# Side-chain changes in a minibinder against a Rhodobacterales peptide-methionine (R)-S-oxide reductase

The target is peptide-methionine (R)-S-oxide reductase from Rhodobacterales.

Target sequence: MSTLSRRAVLSGSALALPALAANRSMAASTDPFTFEVTRDDTAWRALLGDDVFGIMREGKTEAKYASPLTEETRDGDYCCKGCELTLYTGRWKRSVDKGYVFFAQSEPDAMLMSIDQAIPDDAVKATADERRILDDSAAIEVHCRRCGSHIGHILIVDGALLHCSNGTALEFQPSDT

Starting binder sequence: MSEETKELLKFALDVIMRLSKNPGFSEVLLEGMMINFVIRHFGRPPTEEELEFIKEIVKKKLQ

The two are predicted to dock like this:
Amino acid sequence: MSTLSRRAVLSGSALALPALAANRSMAASTDPFTFEVTRDDTAWRALLGDDVFGIMREGKTEAKYASPLTEETRDGDYCCKGCELTLYTGRWKRSVDKGYVFFAQSEPDAMLMSIDQAIPDDAVKATADERRILDDSAAIEVHCRRCGSHIGHILIVDGALLHCSNGTALEFQPSDT
Amino acid sequence: MSEETKELLKFALDVIMRLSKNPGFSEVLLEGMMINFVIRHFGRPPTEEELEFIKEIVKKKLQ
Repeated sequence: MSTLSRRAVLSGSALALPALAANRSMAASTDPFTFEVTRDDTAWRALLGDDVFGIMREGKTEAKYASPLTEETRDGDYCCKGCELTLYTGRWKRSVDKGYVFFAQSEPDAMLMSIDQAIPDDAVKATADERRILDDSAAIEVHCRRCGSHIGHILIVDGALLHCSNGTALEFQPSDT
Repeated sequence: MSEETKELLKFALDVIMRLSKNPGFSEVLLEGMMINFVIRHFGRPPTEEELEFIKEIVKKKLQ
């Protein structure tokens, strides 16, 4: 319910509130967020297998060179293994010999981001110095916008700001044309 | 690089690995987080000596 409802005027209390009908986009903004593609954990494990589930749904990082996509050079699409959304294309791929799959840019609207190591004050007991270290070391995590799966991080690698992505979270589809 | 800086970098890495909510670290992620720490703590990028030391201690932690 919009904060401008007639009931809110009364206090809790609602004395009188406006119309608003609040426009439908505002009302929609109060609905619980859900990803376009959702599955329970059993279904995700059946689709991905245990190792890829650990990466994509639990945020683990693959072993170095686990994916043959580290060496992929053809034109094509790198799609989310969980939902097939195109996340990257080959034109953005960068050759960095560190055992993961690197891109300078994602496709428009492909990613959601979070601050990795952003820890709520009540989640862990840390001294002020320890908290400062966590804040200073924080990295950006990227997820597939469509299904929420963990893809990797944005980091400075060899002096460039790149997506460092788990290749086992990606399915490569070469260009046929 | 001073011994004081070496001890600070070791402590920072220990804090990151012990207290972060990351469910698993890669060498690239830890190096990147340590580089972020140096930049934000010292207001400058790591020196070549500091970067090599970071790589060394990260590799040891991941064995």

All structures and outcomes here are computed predictions rather than measurements, and real binding may differ.

## P23N

With P23N, the binder is predicted to bind about as well as the starting design, which remains the incumbent. In the loop after the binder's first helix, Pro23 rests against target Gly59, whereas asparagine hydrogen-bonds to the backbone of target Glu58. The exchange appears to be even.

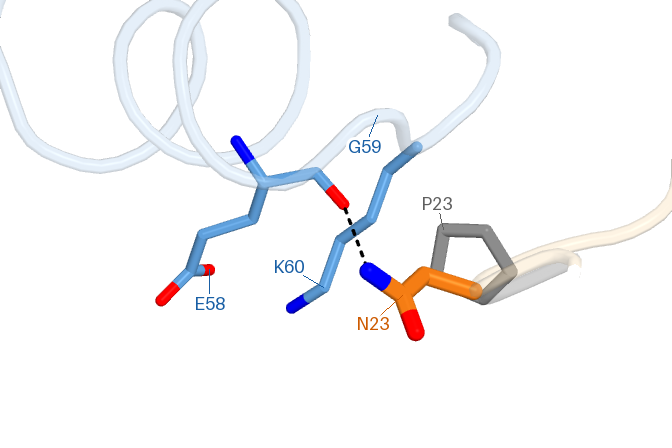
P23N near target Glu58, Gly59 and Lys60, with the old side chain gray, the new one orange and target residues blue. Each close-up shows one of several predicted models, with close polar atoms joined by dashes; the description keeps to bonds found in a majority of the models.

## N22Q

N22Q makes the modelled interaction stronger and becomes the incumbent. Asn22, in the same binder loop, hydrogen-bonds to target Asp116. Glutamine keeps that bond and also lies against the aspartate, so its extra methylene probably adds contact without sacrificing the amide.

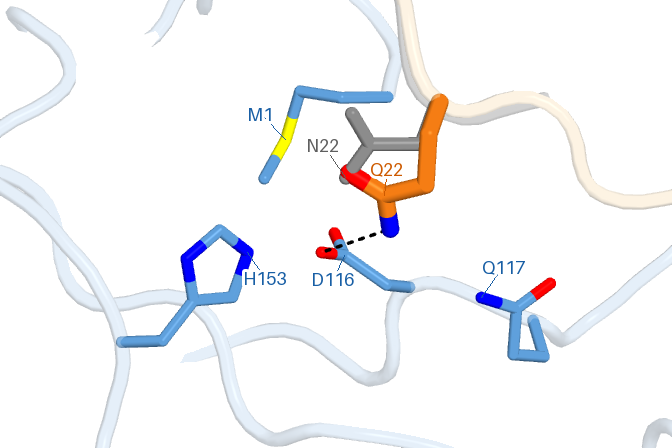
N22Q with target Asp116, Gln117 and His153.

## S20D

S20D leaves predicted binding essentially unchanged and is not kept. Ser20 of the binder loop only grazes target Gln117 and Leu134. Aspartate hydrogen-bonds to the backbone of target Ala118, and binder Lys21 and Gln22 gain bonds to the backbones of target Ala118 and Asp116, respectively. Why these bring no benefit is unclear.

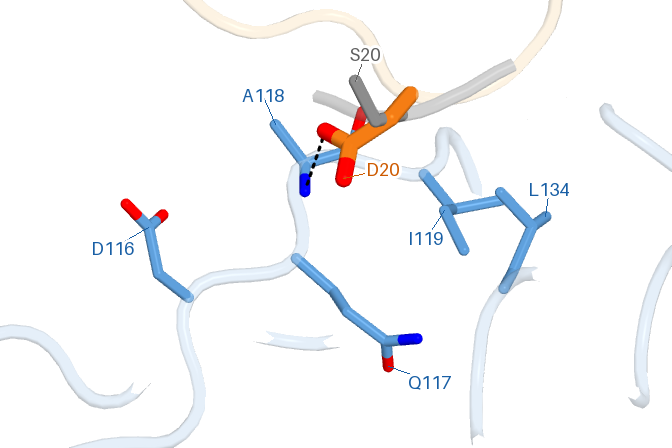
S20D beside target Asp116, Gln117, Ala118 and Leu134.

## I39M

The modelled interaction holds steady with I39M, and the incumbent stands. On the binder's second helix, methionine settles against target Ile156, which isoleucine scarcely reaches, while binder Lys21 gains contact with target Pro120. The added nonpolar contact seems to count for little.

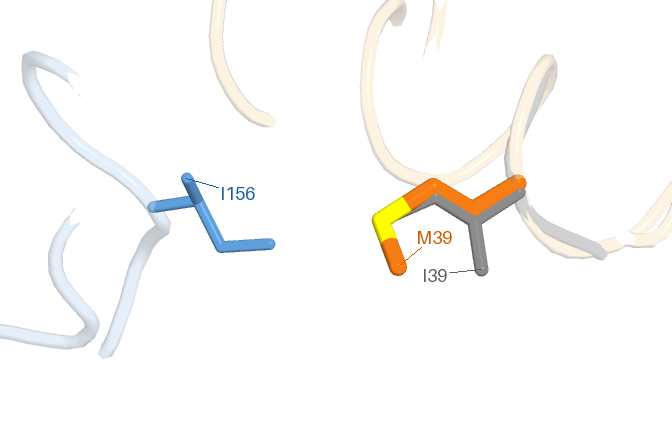
I39M with target Ile156.

## K21L/Q22E/L29F/R40E

The K21L/Q22E/L29F/R40E mutant is predicted to bind far worse and is discarded. It has no reliable placement on the target. In the incumbent's loop, Lys21 touches target Ile119 and Gln22 bonds to Asp116. On its second helix, Leu29 meets target His153 and Leu155, and Arg40 bonds to the backbone of Asp136 and Ala138. Putting glutamates near target aspartates could cause repulsion, but no single change can be blamed.

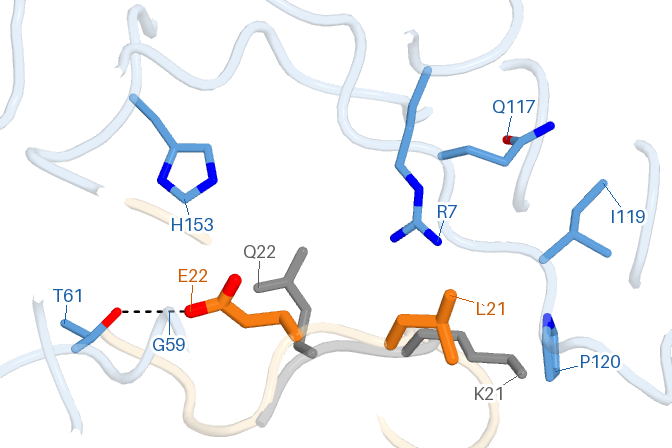
K21L and Q22E among target Gln117, Ile119, Pro120 and His153.

## F11Y/K21M/M33S/N36F

F11Y/K21M/M33S/N36F greatly weakens the modelled interaction and is dropped. Binder Tyr11 and Met21 retain their predecessors' contacts with target Ile133 and Ile119, and Ser33 hydrogen-bonds to target Gln117 where methionine leaned on it. Binder Phe36 spreads over target Ser137, Ala139, Leu155 and Ile156 but lacks asparagine's bond to the Ala138 backbone.

The binder also shifts, parting its Val28 from target Lys98 and its Leu29 from target Leu155. The bulky ring may displace the helix, although this mutant does not isolate it.

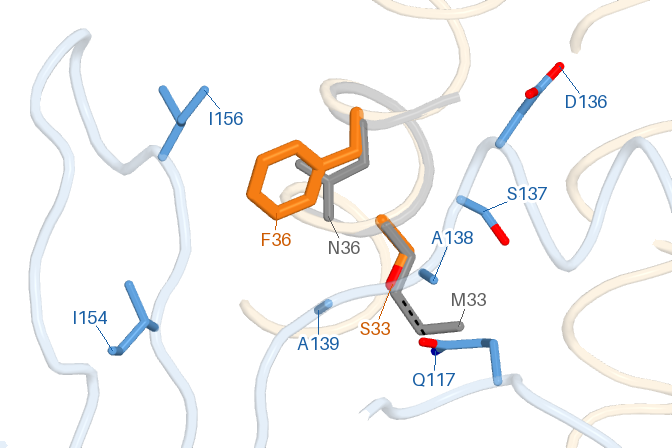
N36F and M33S with target Gln117, Ser137, Ala138, Ala139 and Ile156.

## F11V/L19F/M33T/N36R

Predicted binding is far worse for F11V/L19F/M33T/N36R, so the incumbent stays. The changes shrink the binder side chains facing target Ile133 and Gln117, enlarge the leucine against Glu130 and Leu134, and replace the asparagine bonded to Ala138. No dependable complex emerges, leaving their separate effects unknown.

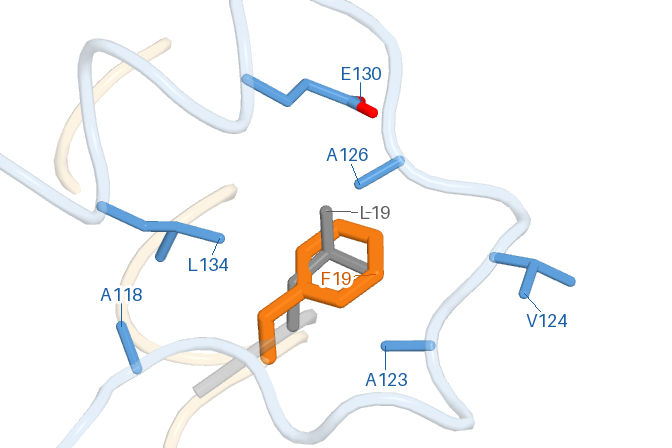
L19F near target Val124, Ala126, Glu130 and Leu134.

## L19R/Q22A/E27M/R40E

L19R/Q22A/E27M/R40E is predicted to bind much worse and is set aside. Its position on the target is uncertain. It brings a charge to the leucine site beside target Leu134, removes the amide bonded to Asp116 and the acid paired with Lys64, and reverses the charge next to Asp136. Any of these could contribute.

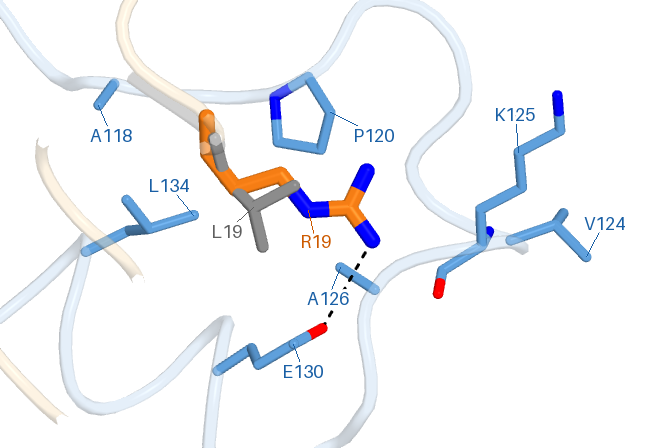
L19R near target Val124, Ala126, Glu130 and Leu134.

## L19V

With L19V, the modelled interaction gets weaker, and leucine is retained. At the end of the binder's first helix, Leu19 touches target Glu130 and Leu134, but valine reaches only Leu134. Leucine's length and shape probably suit this site, a reading consistent with the combined mutants carrying phenylalanine or arginine here.

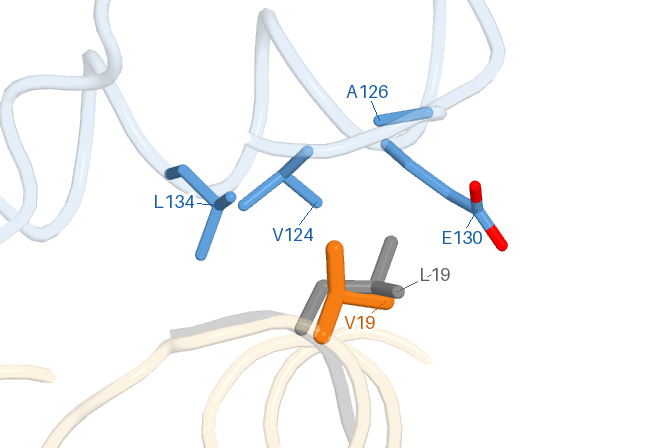
L19V with target Glu130 and Leu134.

## E27F

E27F alone makes predicted binding far worse and is not adopted. Glu27, at the start of the binder's second helix, forms a salt bridge with target Lys64, whereas phenylalanine finds no lasting partner. The negative charge appears important, and the earlier mutant containing Met27 also lacked it.

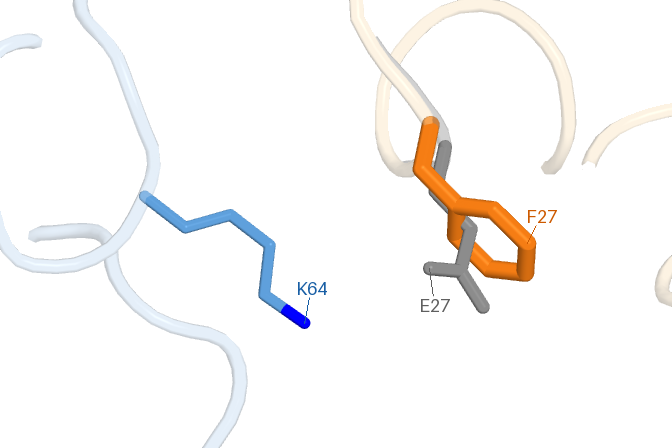
E27F opposite target Lys64.

## S26Y

The S26Y mutant is predicted to bind far worse, leaving the incumbent in place. Binder Ser26 sits against target Thr61 just before the second helix. With tyrosine, no convincing bound arrangement is found, perhaps because there is too little room for a larger side chain.

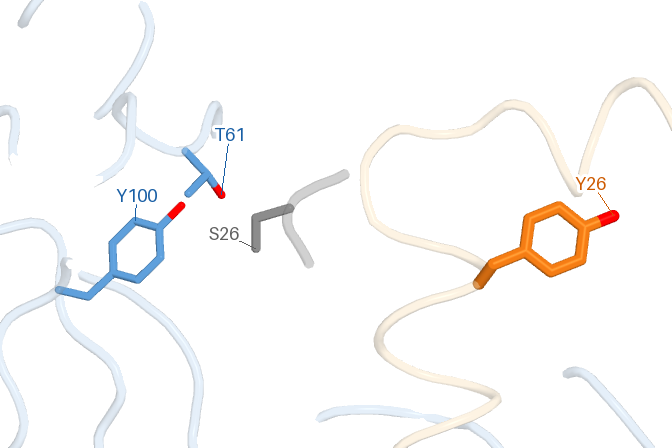
S26Y laid onto the incumbent's pose, with target Thr61 and Tyr100.

## N36Q

N36Q sharply weakens the modelled interaction and is rejected. Glutamine preserves the bond from the binder's second helix to the backbone of target Ala138, but loses asparagine's contact with Ser137. One turn along, binder Arg40 loses its bonds to the backbone of target Asp136 and Ala138. The lengthening that helped at binder position 22 seems here to disrupt a closely fitted polar network.

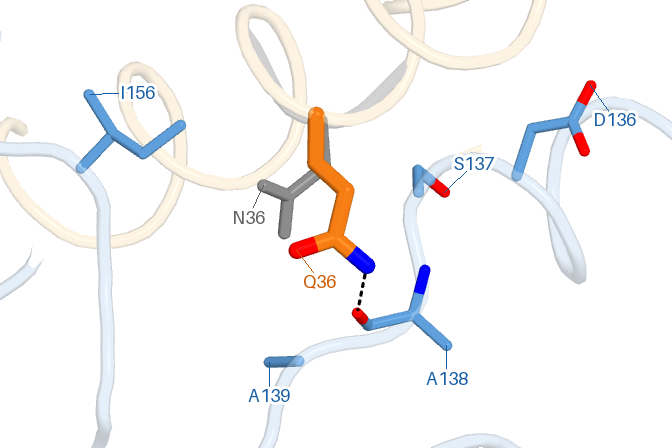
N36Q with target Asp136, Ser137 and Ala138.

## S20E

S20E makes no appreciable difference to predicted binding, and serine stays. The glutamate lies along target Gln117 and bonds to the Ala118 backbone, which binder Lys21 now also touches. Its charge comes near target Asp116, however, and repulsion may offset those gains.

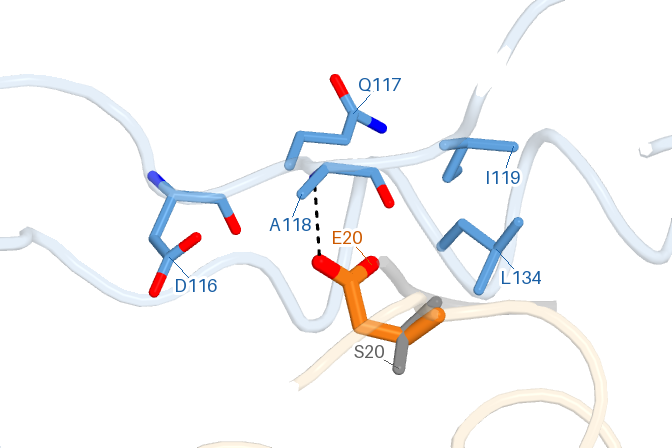
S20E beside target Asp116, Gln117 and Ala118.

## F11K/F37Y/F42L/K55E

F11K/F37Y/F42L/K55E is predicted to bind better, and all four changes pass into the new incumbent. Binder Lys11 still touches target Ile133, presumably through its aliphatic stem. Binder Tyr37 keeps phenylalanine's contacts with target Ile133, Asp136 and Ser137, including the bond between main chains at Asp136. Binder position 42 has no persistent target contact before or after.

On the binder's third helix, Lys55 sat near the equally positive target Lys98. Glu55 forms a salt bridge with it, as binder Glu31 now does too. Binder Ser20 gains a bond to target Gln117, while binder Ala12 and Val28 lose contact with target Ile133 and Lys98, respectively. Turning repulsion into attraction is a plausible explanation, but K55E is not tested alone.

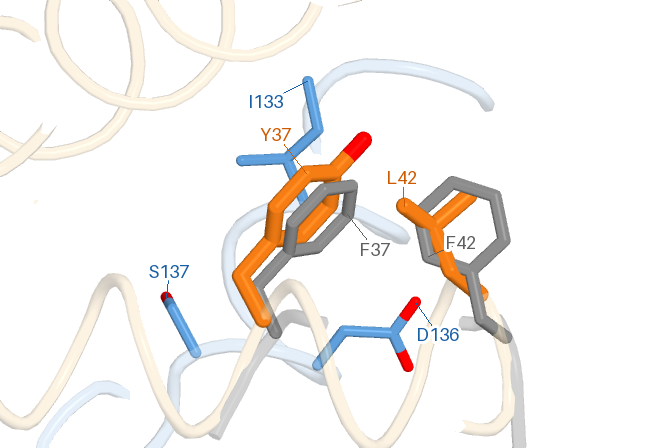
F37Y and F42L with target Ile133, Asp136 and Ser137.

## R18N/Q22N/N36E/H41E

The modelled interaction becomes far weaker with R18N/Q22N/N36E/H41E, which is not carried forward. Binder Asn18 loses arginine's salt bridge to target Glu130, though Asn22 still bonds to target Asp116. Binder Glu36 only skims the site where asparagine bonded to Ala138, and Glu41 replaces histidine's hydrogen bond to target Asp136 with an opposing negative charge.

Binder Ser20 and Met33 also let go of target Gln117. New contacts from binder Lys21 to target Pro120 and from Arg40 to the Asp135 backbone evidently do not compensate. A poorer charge match with the target's acidic helix may be part of the cause.

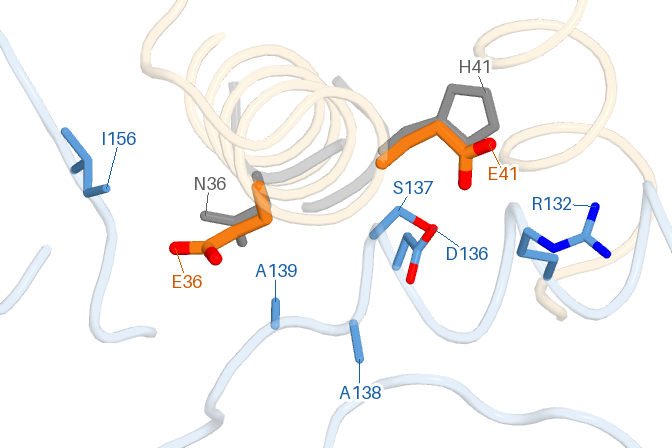
N36E and H41E near target Asp136, Ser137 and Ala138.

## S26V

S26V is predicted to bind much worse and is discarded. Like tyrosine, valine in place of the binder serine against target Thr61 yields no trustworthy complex. Since even this modest enlargement fares poorly, the site may need serine's small size, its hydroxyl or its backbone preferences.

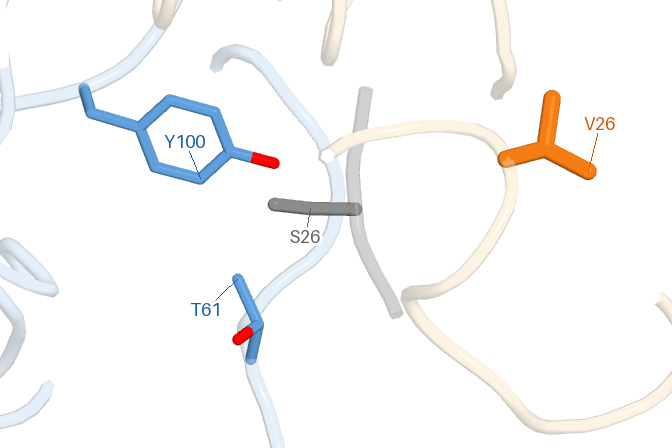
S26V laid onto the incumbent's pose, with target Thr61 and Tyr100.

## S20D

On the current incumbent, S20D strengthens the modelled interaction and is kept. Binder Asp20 trades serine's hydrogen bond to target Gln117 for close contact with that residue and a bond to the Ala118 backbone. Binder Lys21 joins its main chain to target Ala118 and touches Pro120. Binder Gln22 switches from the side chain of target Asp116 to its backbone, while binder Met33 leaves Gln117.

The loop thus seems better fastened to the target's main chain. Similar bonds brought no gain before F11K/F37Y/F42L/K55E, and the contacts do not explain the difference.

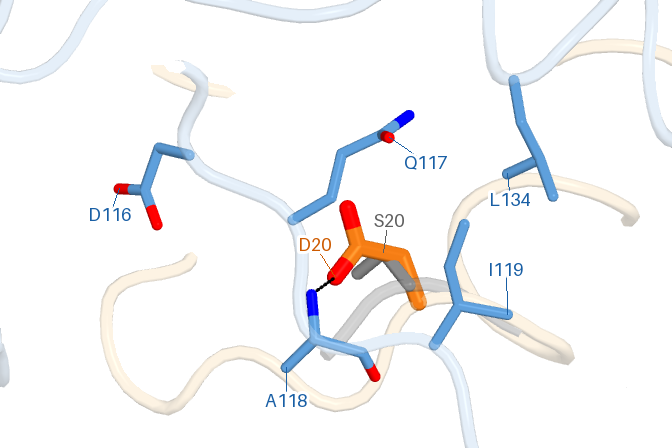
S20D with target Asp116, Gln117, Ala118 and Ile119.

## F11K/S20D/N22Q/F37Y/F42L/K55E

This combination is the best design overall. It is predicted to bind far better than the starting design, with a confidently modelled interface.

Final binder sequence: MSEETKELLKKALDVIMRLDKQPGFSEVLLEGMMINYVIRHLGRPPTEEELEFIEEIVKKKLQ

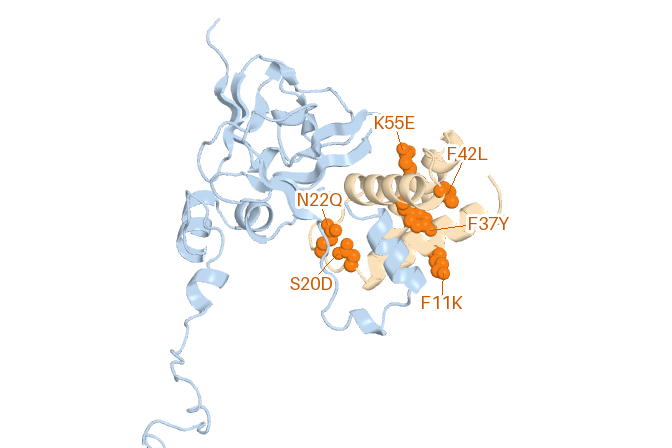
The final complex, with the target pale blue, the binder pale orange and side chains that differ from the start as orange spheres.

## What the target asks of a binder

Along the target helix from Glu130 to Ser137, the predictions favor nonpolar contact from binder Val15, Ile16, Leu19 and an aromatic residue at 37, flanked by Arg18 facing Glu130 and by Arg40 and His41 facing Asp136. Binder Val28 and Leu29 supply further nonpolar contact, against target Tyr100 and Cys164 and against His153 and Leu155. Most of these roles are read from the structures rather than from isolated changes.

Single changes support binder Leu19, Ser26 against target Thr61, Glu27 paired with Lys64, and Asn36 at the Ala138 backbone. In the binder loop, the predictions favor Gln22 and, in the final background, Asp20, both bonding to the target backbone between Asp116 and Ala118. Acidic residues at binder positions 31 and 55 suit target Lys98, although the evidence comes from a combined mutant.

The predictions argue against shortening binder Leu19, enlarging Ser26, removing the charge of Glu27 or lengthening Asn36, and more tentatively against placing acids at 40 or 41 near target Asp136. Extra contact alone, as with Met39, need not improve predicted binding.